Minibinder variants against a DUF3168 domain-containing protein

The site on this DUF3168 domain-containing protein poses a mixed chemical problem. A strand running from Met106 to Arg114 offers backbone hydrogen bonds, while its side chains and those of a nearby helix mingle positive charges with aromatic rings. A binder must repay the cost of stripping water from the polar groups it covers. All structures and binding outcomes here come from prediction, and none from measurement.

Target sequence: MASAEYELQVAIVSRLKADSTLAALIGARVYDQPPTPVTYPYFTIGEAQTIRDDATCVSGGKVYLTMHAWSQAVGFPEVKRIAEAVVESLHLAPLALPTNRLVSIMHRQTRTFRDADGLTSHAVIDFVASTHKPLA

Starting 86-residue minibinder: DNLYEVKIIIDVYKPGETPDDEPLEETLITMILTLEELIEYIRRDLPEYLKENYLERYKGYPIKIIIRITLPSGRVFVFVVEFINN

Structure prediction before any mutation:
Amino acid sequence: MASAEYELQVAIVSRLKADSTLAALIGARVYDQPPTPVTYPYFTIGEAQTIRDDATCVSGGKVYLTMHAWSQAVGFPEVKRIAEAVVESLHLAPLALPTNRLVSIMHRQTRTFRDADGLTSHAVIDFVASTHKPLA
Amino acid sequence: DNLYEVKIIIDVYKPGETPDDEPLEETLITMILTLEELIEYIRRDLPEYLKENYLERYKGYPIKIIIRITLPSGRVFVFVVEFINN
Repeated sequence: MASAEYELQVAIVSRLKADSTLAALIGARVYDQPPTPVTYPYFTIGEAQTIRDDATCVSGGKVYLTMHAWSQAVGFPEVKRIAEAVVESLHLAPLALPTNRLVSIMHRQTRTFRDADGLTSHAVIDFVASTHKPLA
Repeated sequence: DNLYEVKIIIDVYKPGETPDDEPLEETLITMILTLEELIEYIRRDLPEYLKENYLERYKGYPIKIIIRITLPSGRVFVFVVEFINN
């Protein structure tokens, strides 16, 4: 039985790779583990963390997802366009999961900054997904 | 329930720069809140968040905060605060 985190990551990758706005910005460069060397701009599915939701009668939890976009264009405009396209694709998206039930996926926060190398713009994009476990 | 969309943009600038410059970093926060949650967020949670994440870390840095609130009717209110964090 696949975890809610795994099912979400698979569904998210599939949806983002099918998004035409995002593809125009980064092509197919949606990675779990980016290649070495990597071509800019690109996007990675980062870490996921599940926190149990004790406030309901329904078995499930919240999955906190952190994703990353990277650009070496001048300034923040390119990396912000990528982040905006990701948010537009995923915020309140009706993702179908194989066994778990997605209640909602919502954008929480995007942090945009220059990496230490002074050349790379980086956006850290956070989502929260609420899931319910399947019924017997 | 009537729901409010809240977007908060927090821009931090290098000392000596202005909001006309590109920020050193930018944070965009999105929330969907009831009226009661919105009031509590603005009165308590946002000030606490700013203290914990910005005021100690970015002393001496200009900060610009934009709060965009979309009402259930679709009407939008925008609040802008600019200051140097001392």

The binder's second strand pairs with the target strand, with backbone hydrogen bonds from Glu26, Leu28 and Thr30 to target Thr112, Thr110 and Arg108, respectively. Mutations always refer to the binder, and the starting design is the first lead.

Variant 1. With Glu26Leu and Thr27Ser, both in the second strand, predicted affinity falls sharply. Glu26 forms a salt bridge with target Lys80, and Thr27 rests against target Gln109. Leucine removes the charge and serine removes a methyl group. The variant has no reliable modelled placement, so its own contacts are unknown.

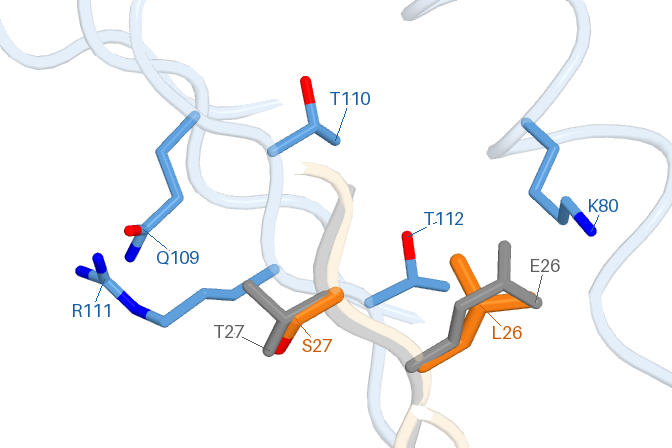
Glu26Leu and Thr27Ser overlaid on the earlier pose near target Lys80 and Gln109, with old side chains gray, new ones orange and target residues blue. Each close-up shows one of several predicted models, with close polar atoms joined by dashes; some don't hold up in repeat predictions, and the text doesn't count them.

Variant 2. Thr27Glu in the second strand and Lys59Arg in a loop are predicted to be advantageous. Residue 27 shifts from target Gln109 to Arg111, a plausible neighbour for an acid, though no salt bridge is seen. Glu5 gains packing and a hydrogen bond with target His91, while Ile29 loosens from target Gln109. Residue 59 has no persistent target contact in either form. Both mutations enter the current lead, their contributions unresolved.

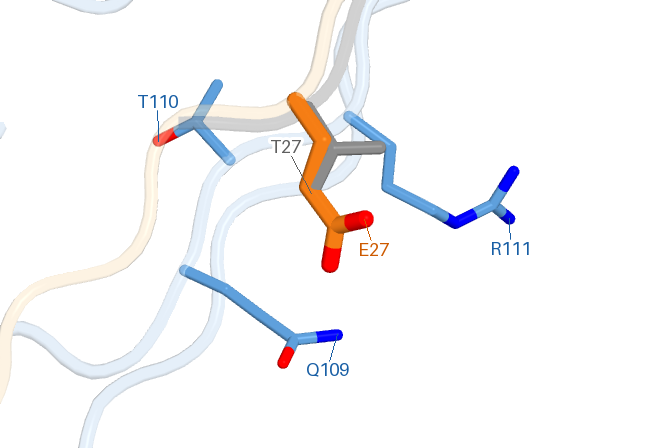
Thr27Glu beside target Gln109, Thr110 and Arg111.

Variant 3. Leu24Pro and Glu26Arg in the second strand, with Tyr49Gln in the first helix, are predicted to be very damaging. Leu24 only grazes target Phe76, Phe113 and Arg114, as Tyr49 does target Gln109. No dependable complex emerges. Proline may distort the strand, and arginine would bring a like charge to target Lys80.

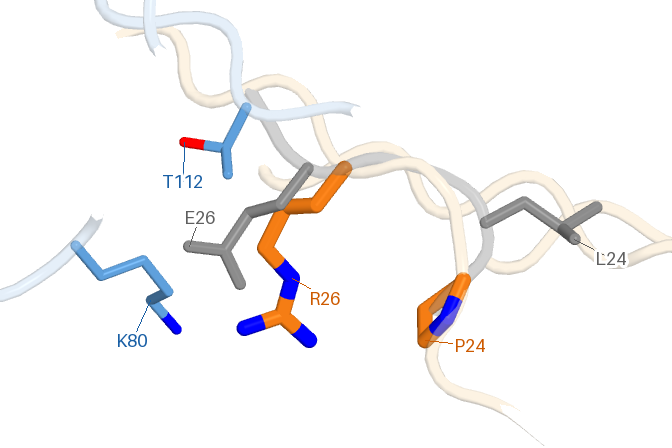
Glu26Arg and Leu24Pro overlaid on the earlier pose, with target Lys80 and Thr112.

Variant 4. Glu5Ala in the first strand, with Glu27Asp and Ile29Gln in the second, lowers predicted affinity steeply. Asp27 still touches target Arg111 and, like Tyr49, now hydrogen-bonds to target Gln109, against which Gln29 also settles. However, Ala5 loses target His91, and Leu28 and Thr30 stop packing against target His107. The new polar contacts apparently cannot make up for those lost at the histidines.

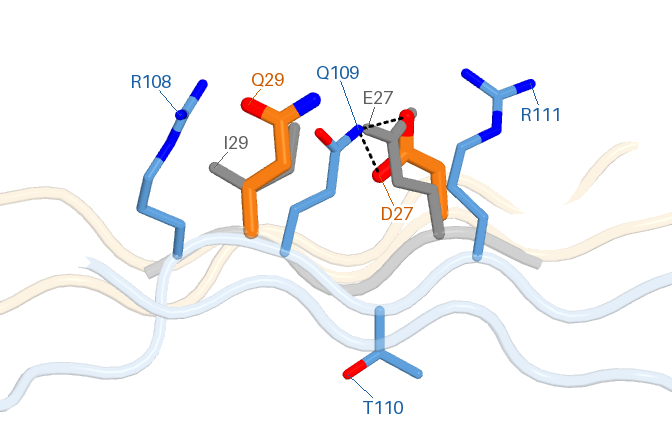
Glu27Asp and Ile29Gln along target Arg108 to Arg111.

Variant 5. For Leu28Pro and Tyr49Ala, predicted affinity drops greatly. Leu28 lies against target His107 and pairs with the backbone of target Thr110. Proline lacks an amide hydrogen and fits strands poorly, which could explain why the binder finds no clear position. Alanine also removes a large helix side chain that may support the fold.

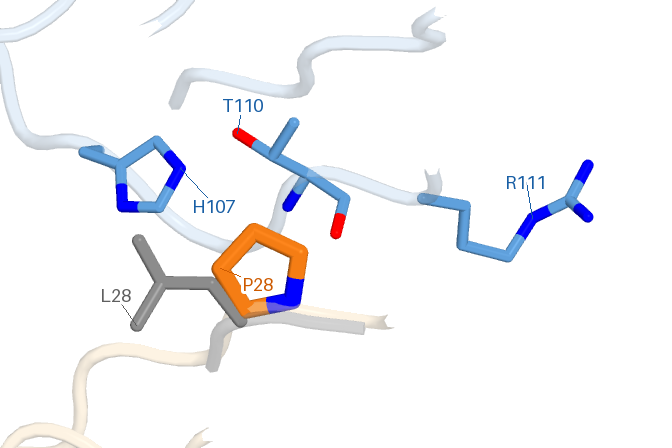
Leu28Pro overlaid on the earlier pose near target His107, Thr110 and Arg111.

Variant 6. Glu5Thr with Leu28Asn is predicted to be severely damaging. Threonine may be too short to reach target His91, and asparagine gives target His107 less nonpolar surface than leucine does. Both ideas are inferences, since the docking is uncertain.

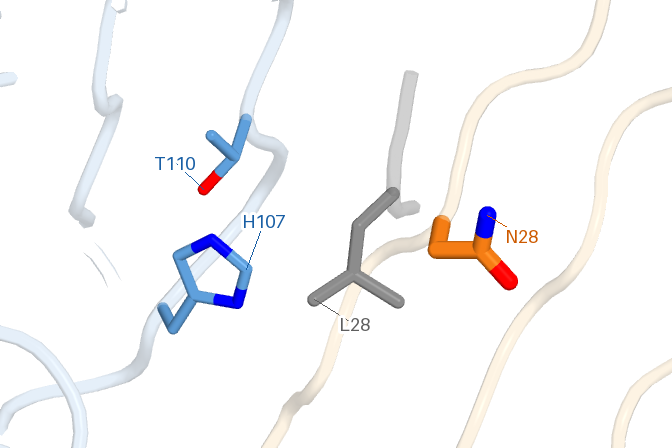
Leu28Asn beside target His107 and Thr110.

Variant 7. Glu27Thr, Asp45Glu in the first helix and Tyr61Lys in a loop raise predicted affinity. The restored Thr27 returns from target Arg111 to Gln109, and Glu5 keeps its hydrogen bond to target His91 but loses the packing. Residues 45 and 61 make no lasting target contact before or after, so the contacts do not explain the gain. This becomes the current lead, with Arg59 retained.

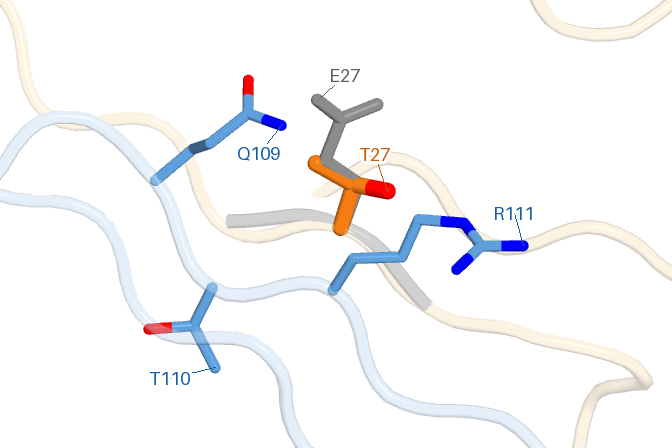
Glu27Thr beside target Gln109, Thr110 and Arg111.

Variant 8. Glu25Tyr, Thr27Gln and Leu28Gln, all in the second strand, bring a large fall in predicted affinity. In the current lead, Glu25 forms a salt bridge with target Arg111 and leans on target Phe113. Tyrosine cannot supply that charge, and the glutamines alter the surfaces meeting target Gln109 and His107. No trustworthy arrangement is found.

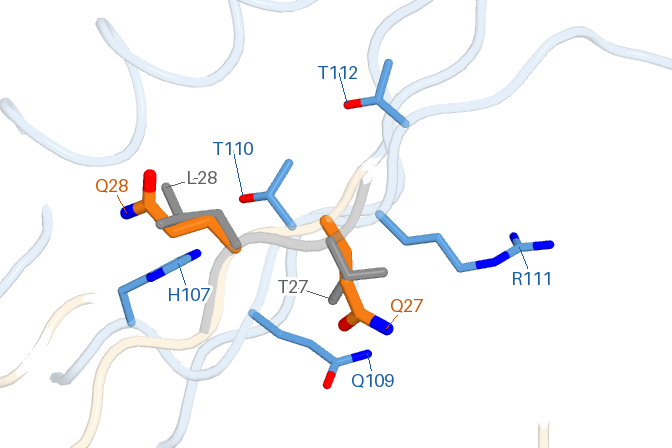
Leu28Gln and Thr27Gln overlaid on the earlier pose near target His107 and Gln109.

Variant 9. With Glu22Asn, Glu26Ile and Ile29Val, predicted affinity falls heavily. From its loop, Glu22 touches target Gly75 and Phe76, hydrogen-bonds to the Phe76 backbone and forms a salt bridge with target Arg114. Neutralizing both it and Glu26 probably matters more than trimming Ile29, which only brushes target Arg108 and Gln109. The variant's placement is unresolved.

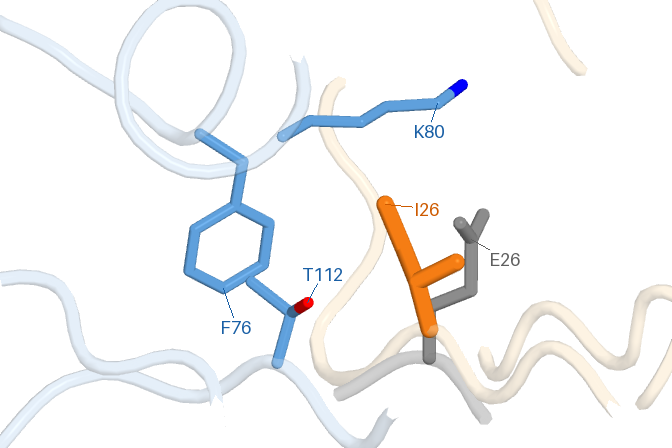
Glu26Ile near target Phe76, Lys80 and Thr112.

Variant 10. Leu24Ile and Glu25Leu are predicted to be strongly damaging. Residue 24 stays marginal to the interface. Leu25 keeps the contact with target Phe113 but loses the salt bridge to target Arg111, and Thr27 slips off target Gln109. Binder Arg57 no longer sits close to the like-charged Arg111, yet this is insufficient. Nonpolar contact alone seems a poor substitute for Glu25.

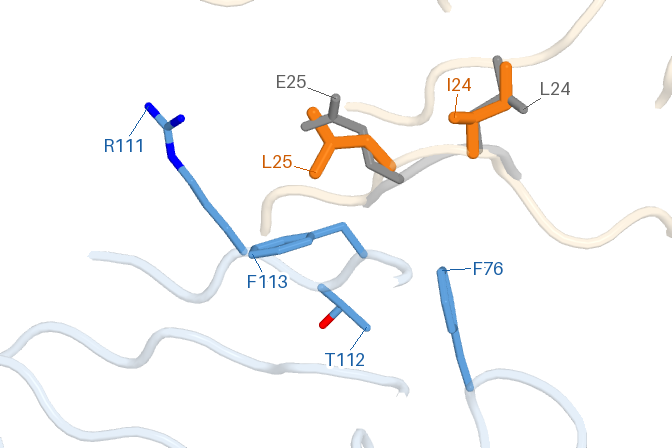
Glu25Leu and Leu24Ile near target Phe76, Arg111 and Phe113.

Variant 11. Glu5Met, Leu24Val and Glu26Tyr reduce predicted affinity greatly. The complex is too uncertain to inspect. Methionine is a poor hydrogen-bond partner for target His91, valine shortens a peripheral side chain, and tyrosine leaves target Lys80 without its counter-charge.

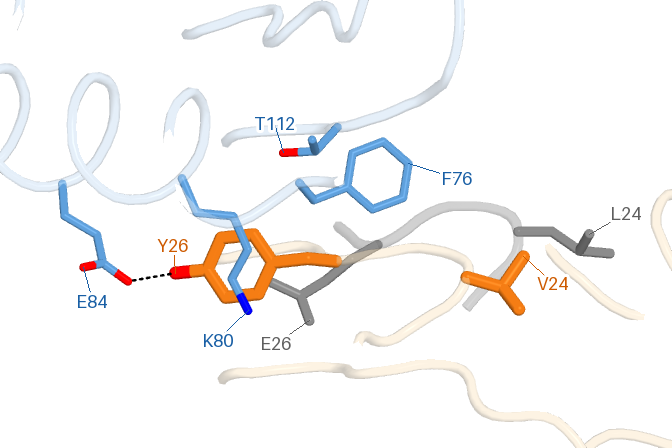
Glu26Tyr and Leu24Val near target Phe76, Lys80, Glu84 and Thr112.

Variant 12. Under Glu5Thr, Glu22Asn and Thr30Leu, predicted affinity plunges. Thr30, in the second strand, both nestles against target His107 and hydrogen-bonds to it, and leucine lacks its hydroxyl. The other mutations remove the acids serving target His91 and Arg114. With no credible bound structure, the blame cannot be divided.

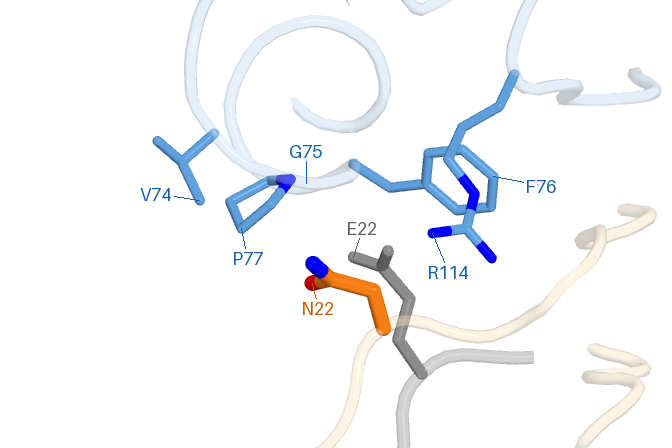
Glu22Asn near target Gly75, Phe76, Pro77 and Arg114.

Variant 13. The combination of Glu22Asn, Leu24Asn and Glu26Arg is predicted to be highly damaging. The binder takes up no definite position. Besides making residue 24 polar, the mutations remove the acid facing target Arg114 and reverse the charge facing target Lys80, so electrostatic mismatch is a likely cause.

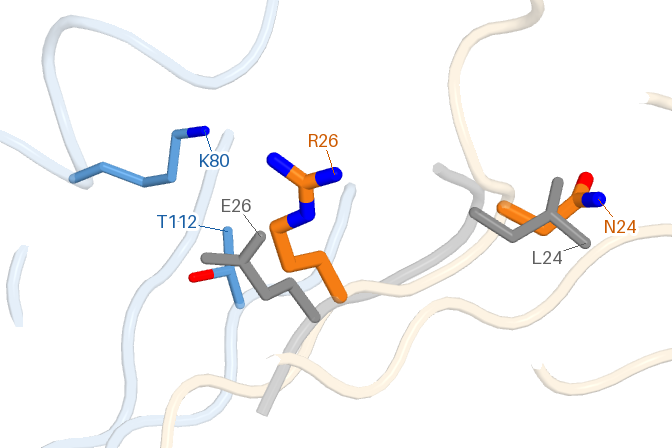
Glu26Arg and Leu24Asn with target Lys80 and Thr112.

Variant 14. Glu22Asp and Glu25Arg send predicted affinity sharply down. Aspartate keeps the charge but may not span the target's Phe76 backbone and Arg114, while Arg25 would be expected to repel target Arg111. No convincing complex is available to test either idea.

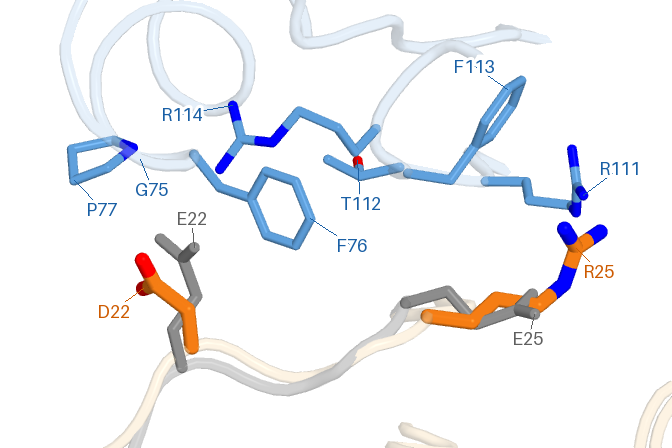
Glu25Arg and Glu22Asp overlaid on the earlier pose near target Phe76, Arg111 and Arg114.

Variant 15. With Glu22Tyr and Leu28Asp, predicted affinity falls, though less than in the preceding variant. Tyr22 retains target Gly75 but gives up Phe76 and Arg114. Asp28 keeps the backbone bond to target Thr110 and loses the packing against His107. Strand pairing can thus survive without these side-chain contacts, although why this pair costs less than other changes at these positions is unclear.

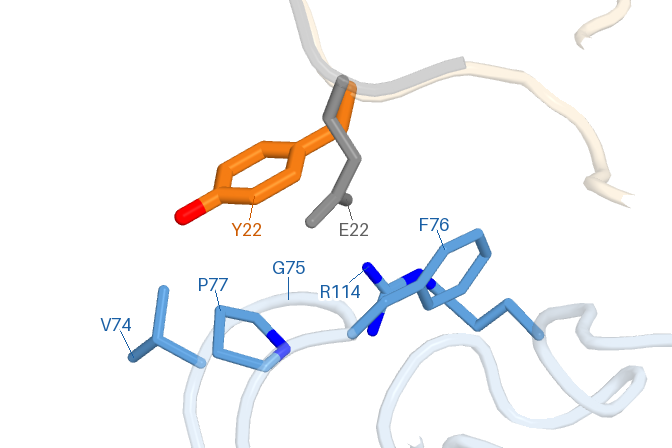
Glu22Tyr near target Gly75, Phe76, Pro77 and Arg114.

Variant 16. Glu25Asp and Ile32Arg, both in the second strand, are predicted to be very damaging. The binder adopts a different pose. Ile32 only skims target Met106, whereas Arg32 lies against target His91 and His107 and hydrogen-bonds to His107 and the Arg108 backbone. Asp25 loses target Arg111 and Phe113 and merely grazes Arg114. The added contacts apparently do not repay the disruption.

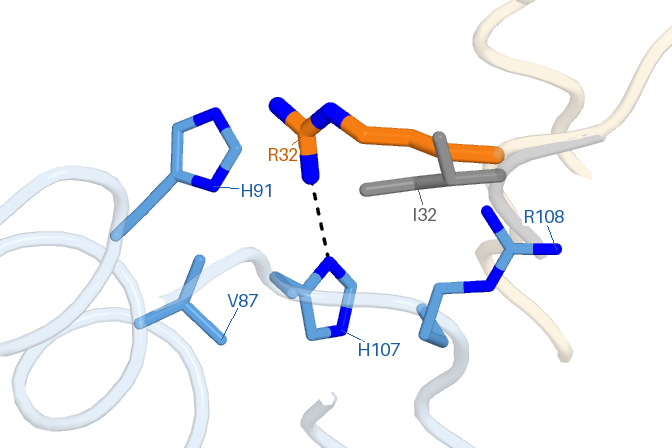
Ile32Arg near target His91, His107 and Arg108, with the old binder overlaid on the new pose.

Variant 17. Glu22Ser with Glu25Leu produces a steep drop in predicted affinity. Neither replacement can form a salt bridge, so target Arg114 and Arg111 would lose their partners together. That may be why the docking becomes unreliable.

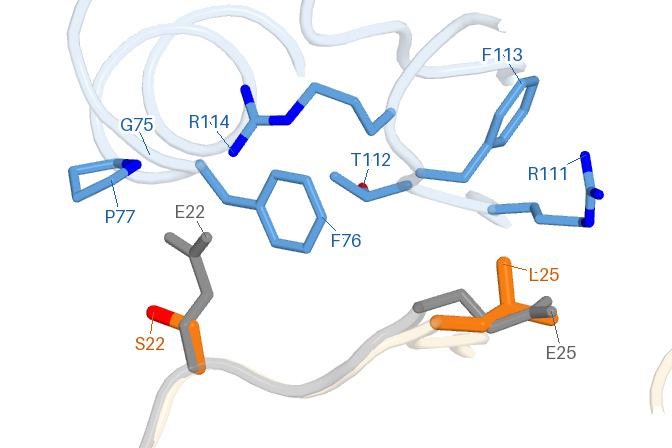
Glu22Ser and Glu25Leu overlaid on the earlier pose near target Phe76, Arg111, Phe113 and Arg114.

Variant 18. For Glu25Asp, Thr30Ser and the loop mutation Arg57Ser, predicted affinity falls a long way. Removing Arg57 should ease repulsion from target Arg111, but Asp25 has less reach toward that arginine and Ser30 has less surface for target His107. No well-defined complex results.

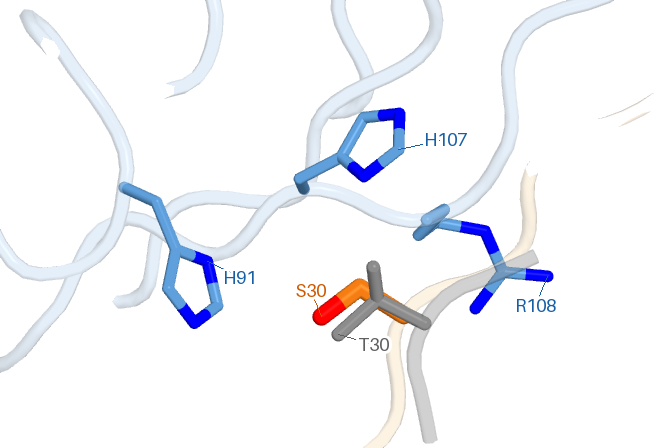
Thr30Ser near target His91, His107 and Arg108.

Variant 19. Leu24His, Ile29Met and Arg57Glu are predicted to be severely damaging. The binder cannot be placed with confidence. The lead's contacts do not explain this, since residues 24 and 29 touch the target only lightly and an acid at 57 might be expected to suit target Arg111. An effect on the binder's own fold is possible.

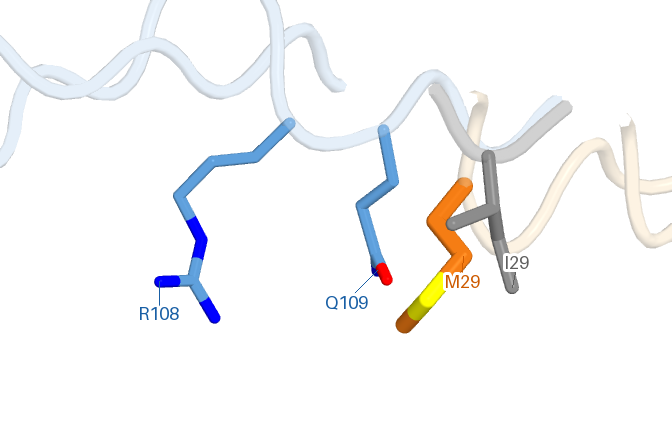
Ile29Met overlaid on the earlier pose beside target Arg108 and Gln109.

The best design overall is variant 7, with a confidently modelled interface and much higher predicted affinity than the start. It differs from the start by Asp45Glu, Lys59Arg and Tyr61Lys. None of these touches the target persistently, so any benefit from them is probably indirect.

Final sequence: DNLYEVKIIIDVYKPGETPDDEPLEETLITMILTLEELIEYIRRELPEYLKENYLERYRGKPIKIIIRITLPSGRVFVFVVEFINN

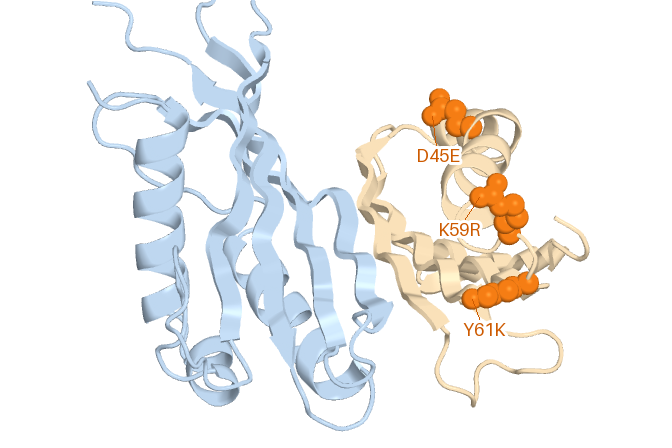
The whole final complex, with the target pale blue, the binder pale orange and side chains that differ from the start as orange spheres.

Because every variant combines mutations, preferences at single positions remain inferences. The predictions favor a binder strand whose residues 26, 28 and 30 pair with the backbone of target Thr112, Thr110 and Arg108. They favor long acidic side chains at binder positions 22, 25 and 26, facing target Arg114, Arg111 and Lys80, and a glutamate at 5 to reach target His91. Target His107 appears best served by nonpolar Leu28 together with the hydroxyl and methyl of Thr30. Position 27 accommodates threonine or glutamate.

The predictions argue against neutralizing, reversing or shortening the acids at 5, 22, 25 and 26, and against proline in the pairing strand or a polar residue at 28. They also counsel caution with the lightly engaged Leu24, Ile29 and Ile32, and with Arg57, since no variant replacing any of them improves on its lead.